Design review of an antibody Fv against a Leisingera HMA domain-containing protein

The target was the HMA domain-containing protein from Leisingera sp. ANG-M7.

Target sequence: MSIVGWRPGVRTIDLINKVKDLKSCRLGVAKREVDLLLASGDFQIGFEIDADDWEEVVRELNSIGVDVEISEGN

Starting Fv, with its heavy chain (HC) and light chain (LC) each numbered sequentially: VH: EVQLVESGPALVKPTQTLTLTCSFSGFSLSDSRVSVSWIRQPPGKALEWLALIANVDGNDYITYSSSLKTRLTISKDTSKSQVVLTMTNMDPVDTATYYCARSYGRGENGRAPLDLWGRGTLVTVSS VL: QPVLTQPPSASGTPGQRVTISCSGSSSNIGSNSVSWYQQVPGTAPKLLIYGNSNRRSGVPDRFSGSKSATSASLAISGLQSEDEADYYCAARDSSEDGDLVFGGGTKLTVL

All structures and changes in binding described here were predicted by computation, and none was measured.

Trial 1, HC Ala54Leu/LC Asp97Ala, gave a large predicted loss against the starting design. HC Ala54 had rested against target Ala39, while LC Asp97 only grazed target Leu36. The variant could not be placed reliably on the target. Leucine may have crowded Ala39, although the two replacements were not tested separately.

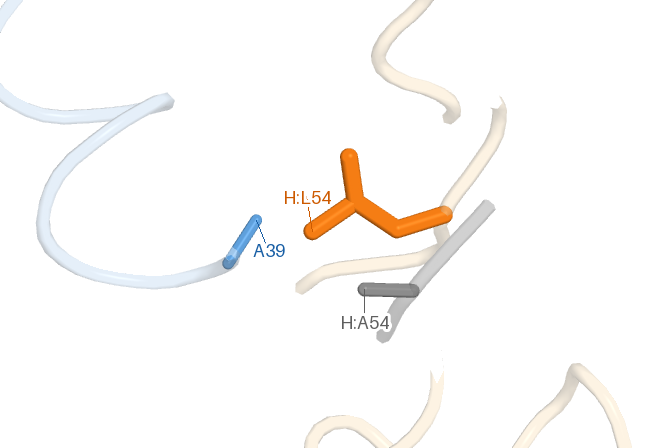
HC Ala54Leu beside target Ala39, with the old side chain in gray, the new one in orange and the target in blue. Only one of the repeated predictions is pictured each time, with dashes for its possible hydrogen bonds; the text follows the consensus of the predictions, so the two can differ.

Trial 2, HC Arg106Glu/LC Glu96Asp, was predicted to be severely damaging. HC Arg106 had lain against target Trp6, whereas LC Glu96 had no consistent partner. No dependable complex emerged, but reversing the charge beside an aromatic ring, whose face tends to favor cations over carboxylates, seemed the likelier cause.

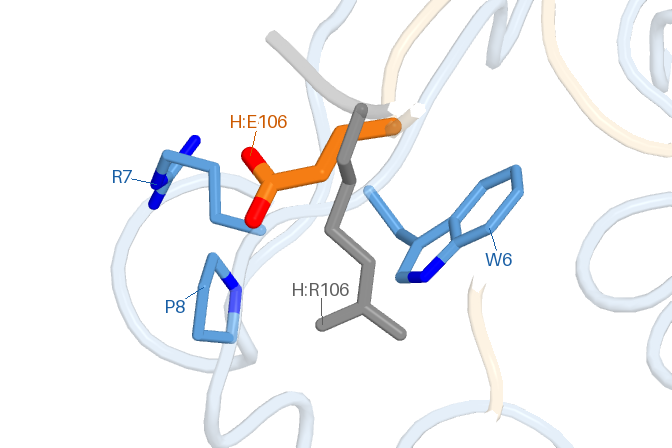
HC Arg106Glu, overlaid on the earlier pose, with target Trp6, Arg7 and Pro8.

With HC Tyr61Leu/Arg106Met in trial 3, the modelled interface improved greatly, and the variant became the running best. HC Tyr61 had covered Asp35, Leu36 and Ala39 on a target helix, and the smaller leucine met Asp35 and Leu38. HC Met106 kept the contact with target Trp6 and added Pro8. Elsewhere, HC Ser35 settled against target Ala39, and LC Asp97 against target Arg32. Aliphatic side chains plausibly suited both patches, but neither replacement could be credited alone.

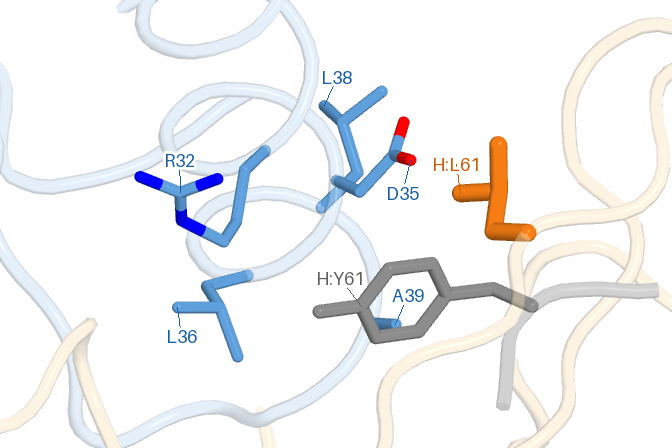
HC Tyr61Leu with target Arg32, Asp35, Leu36, Leu38 and Ala39.

Trial 4, LC Ser31Tyr/Ser33Val, was inferior to the running best by the score. Both serines had been marginal contacts, Ser31 with target Gln44 and Ser33 with target Gly41 and Asp42. The tyrosine reached target Gly46 and hydrogen-bonded to its backbone, while the valine pressed on Asp42. These added contacts did not explain the loss, though covering an acid with a nonpolar group may have carried a cost.

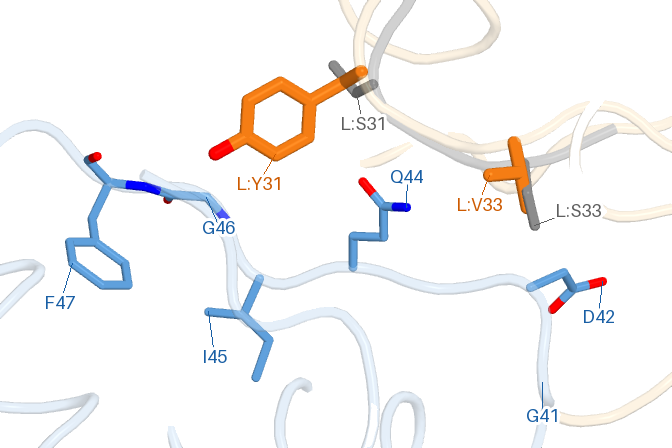
LC Ser31Tyr/Ser33Val with target Gly41, Asp42 and Gln44 through Phe47.

In trial 5, HC Asp57Glu/LC Asn32Arg brought a steep predicted loss. HC Asp57 had merely brushed target Val10, but LC Asn32 had lain against target Phe43 and hydrogen-bonded to the Gln44 backbone. The new arrangement was uncertain. Arginine may have been too long to reproduce the short amide's bond.

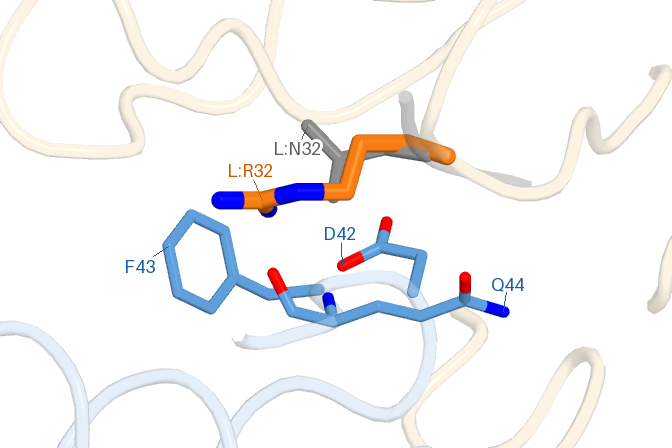
LC Asn32Arg, superimposed on the earlier pose, with target Asp42, Phe43 and Gln44.

Trial 6, HC Ser35Phe/Val56Leu, was far inferior by the score. HC Ser35 had touched target Ala39 and hydrogen-bonded to its backbone, and HC Val56 had contacted target Trp6 and Leu38. The pair removed a hydroxyl and added bulk at two close contacts, which suggested crowding, although there was no reliable structure to confirm it.

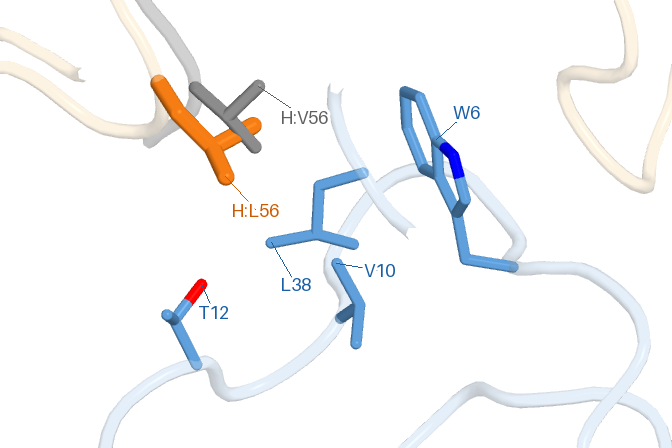
HC Val56Leu with target Trp6, Val10, Thr12 and Leu38.

HC Leu52Ile/LC Arg92Val, in trial 7, was predicted to be highly damaging. HC Leu52 had leaned on target Ala39 and Ser40. LC Arg92 had stretched along target Asp42 and Phe43, forming a salt bridge with the aspartate. Valine offered neither that reach nor that charge, which may explain why the variant found no convincing placement.

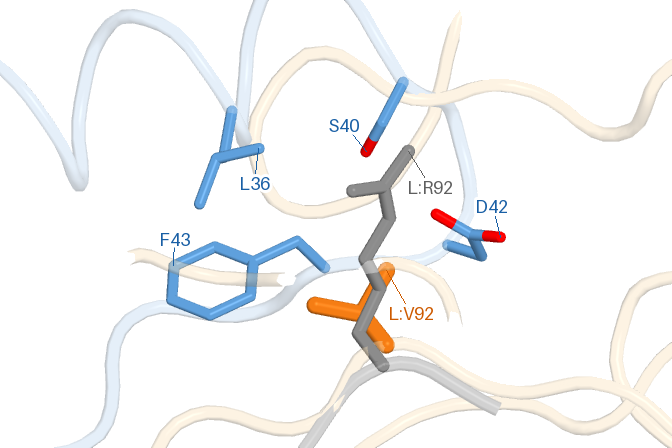
LC Arg92Val, overlaid on the earlier pose, with target Leu36, Ser40, Asp42 and Phe43.

Trial 8 introduced HC Leu61Tyr/Gly107Ile, and the modelled interface deteriorated. The restored tyrosine again covered target Asp35, Leu36 and Ala39, giving up Leu38. HC Ile107 met target Trp6 and Arg7, where glycine had scarcely reached Trp6. Hydrogen bonds appeared elsewhere, but HC Leu52 lost target Ala39 and Ser40, and HC Ser35 sat less closely against Ala39. The result was consistent with a preference for leucine at HC 61, without isolating it.

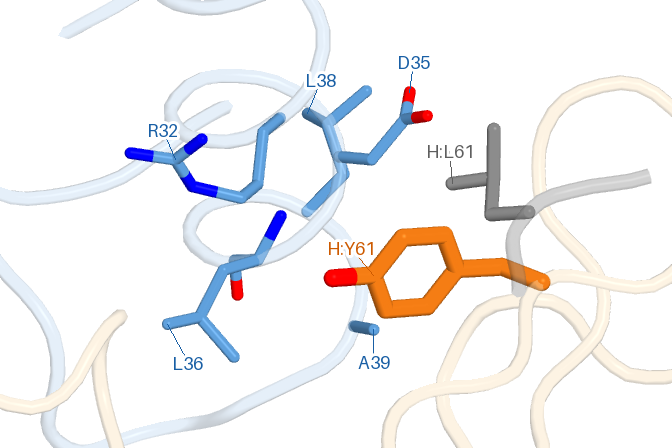
HC Leu61Tyr with target Arg32, Asp35, Leu36, Leu38 and Ala39.

Trial 9, LC Asn32Lys/Gly98Asp, produced a large predicted loss and no trustworthy complex. Lysine replaced the amide at the target Gln44 backbone. Aspartate put a charge where LC Gly98 had skimmed target Leu36 and Phe43, a nonpolar setting likely to suit it poorly. Either change could have been responsible.

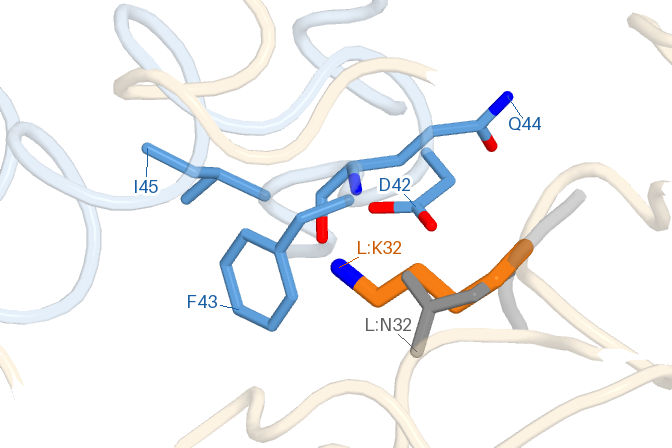
LC Asn32Lys, superimposed on the earlier pose, with target Asp42 through Ile45.

In trial 10, HC Met106Asp/LC Asn32Gly was greatly inferior by the score. It removed both the methionine lying on target Trp6 and Pro8 and the asparagine engaging target Phe43 and Gln44. The resulting geometry was unresolved. As in trial 2, an acid at HC 106 accompanied a loss, but another replacement again obscured its share.

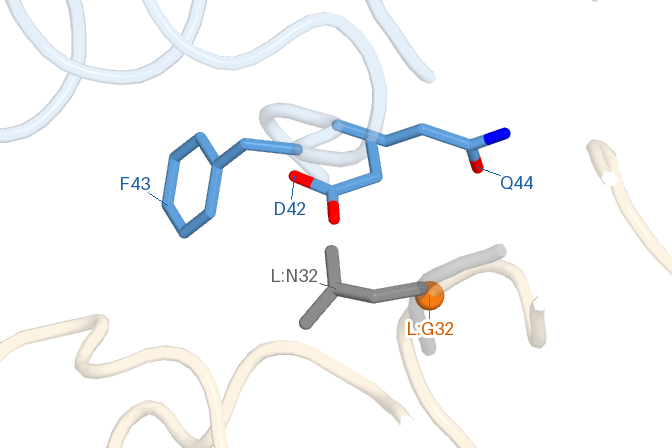
LC Asn32Gly with target Asp42, Phe43 and Gln44.

Trial 11, HC Pro113Trp/LC Asn32Gly, was predicted to be very damaging. HC Pro113 had sat against target Asp42, where tryptophan may not have fitted, and glycine again removed the LC side chain serving target Phe43 and Gln44. Both changes bore on the same target loop, and no credible binding mode remained.

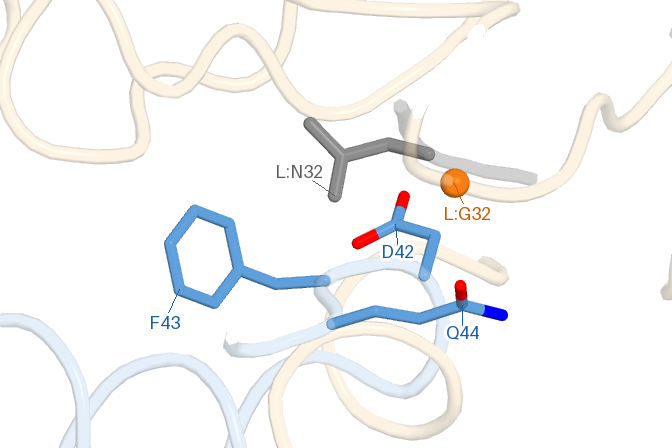
LC Asn32Gly, overlaid on the earlier pose, with target Asp42, Phe43 and Gln44.

Trial 12, HC Gly105Pro/Met106Gly, yielded a predicted gain and was carried forward as the running best. Contact with target Trp6 passed to HC 105, previously without a steady partner, while HC 106 let go of Trp6 and Pro8. The Fv shifted, bringing HC Arg33 onto target Trp6 and Leu38. HC Val56 traded target Trp6 for Asp35, and HC Leu52 drew back from target Ala39 and Ser40. A rigid proline beside a flexible glycine may have reshaped the loop to present a compact ring to the tryptophan.

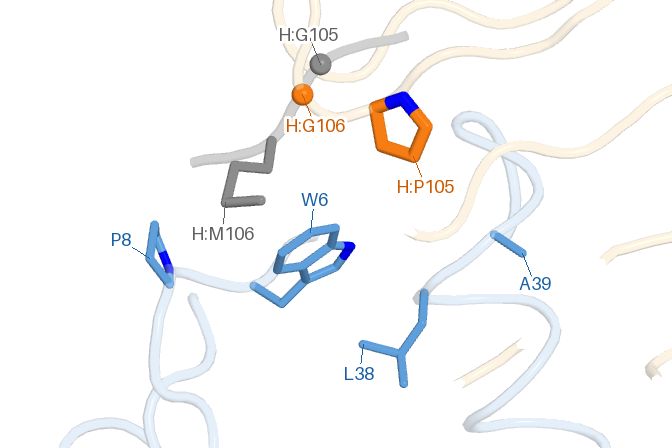
HC Gly105Pro/Met106Gly with target Trp6, Pro8, Leu38 and Ala39.

With HC Leu52Asn/LC Arg92Tyr in trial 13, the modelled interface deteriorated sharply. HC Leu52 had by then hardly touched target Ser40, and asparagine found no lasting contact. LC Tyr92 covered target Ser40, Asp42 and Phe43 but could not keep the salt bridge. The Fv moved, and HC Arg111 lost target Gly5 and its hydrogen bond to the Trp6 backbone. Together with trial 7, this suggested that packing at LC 92 was no substitute for positive charge.

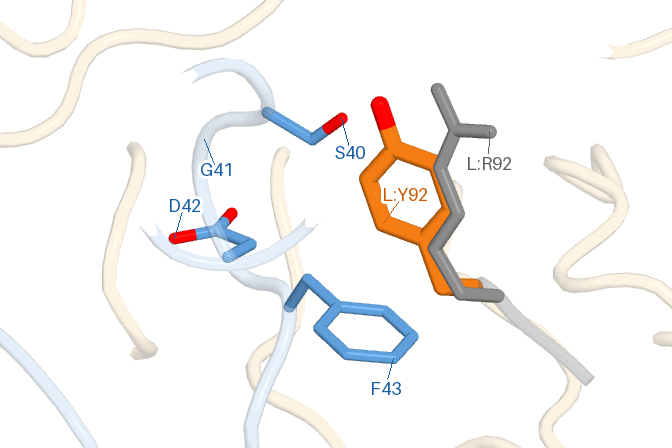
LC Arg92Tyr with target Ser40, Gly41, Asp42 and Phe43.

Trial 14, HC Pro105Ile/LC Ser94Lys, was inferior by the score. Isoleucine kept target Trp6 and added Ala39, Ser40 and Gly41. Lysine closed on target Phe43, which serine had only grazed, formed a salt bridge with Glu33 and hydrogen-bonded to the Gln44 backbone. However, HC Arg33 left target Leu38, HC Ser35 lost its packing against target Ala39, and the LC Asp97 backbone lost a hydrogen bond to target Arg32. Those disturbances may have outweighed the additions.

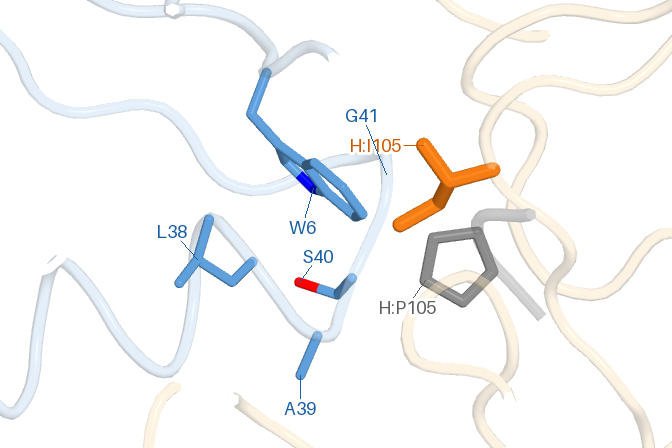
HC Pro105Ile with target Trp6 and Leu38 through Gly41.

HC Ser35Leu/LC Leu100Asn, in trial 15, led to a heavy predicted loss. Leucine could not supply the serine's hydrogen bond to the target Ala39 backbone, while LC Leu100 had been only at the fringe of target Asp42. The variant had no well-defined position on the target. As in trial 6, the result pointed toward a small polar residue at HC 35.

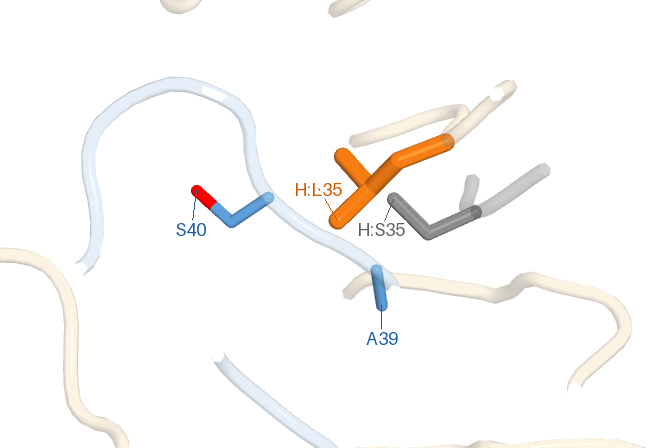
HC Ser35Leu with target Ala39 and Ser40.

Trial 16, HC Pro113Gly/LC Gly98Ala, was predicted to be advantageous and became the running best. Alanine turned a glancing approach to target Leu36 and Phe43 into nonpolar packing, while HC 113 gave up target Gly41 and Asp42. HC Asn109 and Gly110 formed backbone-to-backbone hydrogen bonds with target Trp6, and the HC Ile62 backbone bonded to target Arg32. In exchange, HC Arg111 released target Gly5 and Trp6, and HC Ser35 kept only its hydrogen bond to target Ala39. The methyl group may have filled a small gap while glycine let the HC loop resettle, but their contributions were not separated.

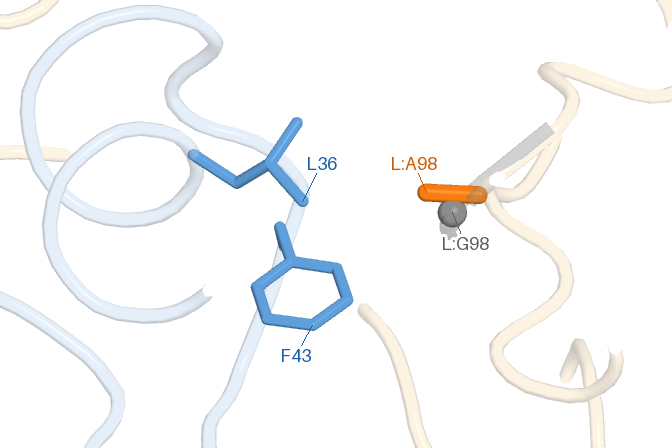
LC Gly98Ala with target Leu36 and Phe43.

Trial 17, HC Arg33Ile/Arg111Glu, was far inferior by the score. Isoleucine preserved the contacts of HC 33 with target Trp6 and Leu38. HC Arg111 had lain on target Val4 and formed a salt bridge with Asp67, and glutamate held neither. HC Pro105 and Asn109 also lost target Trp6, and HC Val56 lost target Leu38. The charge reversal, possibly repelled by Asp67, seemed the more probable cause.

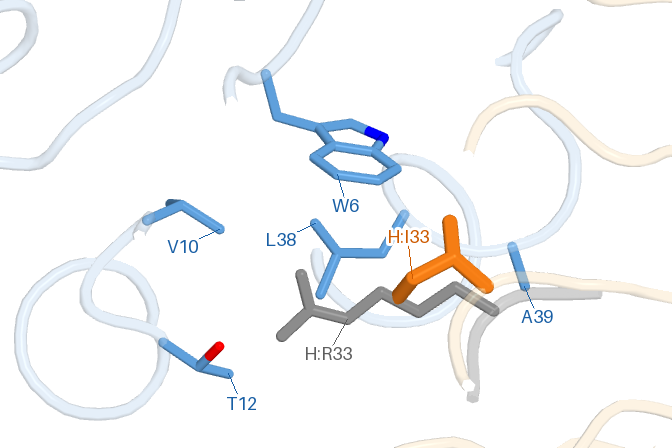
HC Arg33Ile with target Trp6, Val10, Thr12, Leu38 and Ala39.

The best design overall came from trial 16 and was far superior to the start by the score, with a confidently predicted interface. Relative to the start, it carried HC Tyr61Leu/Gly105Pro/Arg106Gly/Pro113Gly and LC Gly98Ala.

Final sequence: VH: EVQLVESGPALVKPTQTLTLTCSFSGFSLSDSRVSVSWIRQPPGKALEWLALIANVDGNDLITYSSSLKTRLTISKDTSKSQVVLTMTNMDPVDTATYYCARSYPGGENGRAGLDLWGRGTLVTVSS VL: QPVLTQPPSASGTPGQRVTISCSGSSSNIGSNSVSWYQQVPGTAPKLLIYGNSNRRSGVPDRFSGSKSATSASLAISGLQSEDEADYYCAARDSSEDADLVFGGGTKLTVL

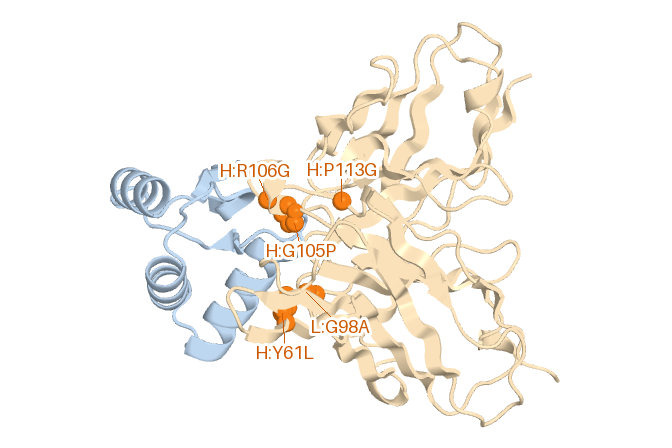
The whole final complex, with the target in pale blue, the Fv in pale orange and side chains that differ from the start as orange spheres.

The predictions favored a binder that engaged target Trp6, the helix around Asp35 to Ser40, and the loop from Gly41 to Gln44. Because replacements always came in pairs, preferences at single positions remained inferences. Trp6 was best served by HC Pro105 and Arg33, with backbone hydrogen bonds from a glycine-rich HC loop whose Arg111 paired with target Asp67. The helix suited modest aliphatic side chains at HC 56 and 61 and a small hydrogen-bonding serine at HC 35. The target loop favored arginine at LC 92 for Asp42, asparagine at LC 32 for the Gln44 backbone, and alanine at LC 98 against Phe43 and nearby Leu36.

The predictions argued against bulk at HC 35, 54 and 113, acids at HC 106, HC 111 and LC 98, and giving up LC Asn32 or Arg92. They generally preferred compact side chains that preserved the polar anchors over larger ones that merely reached more of the target.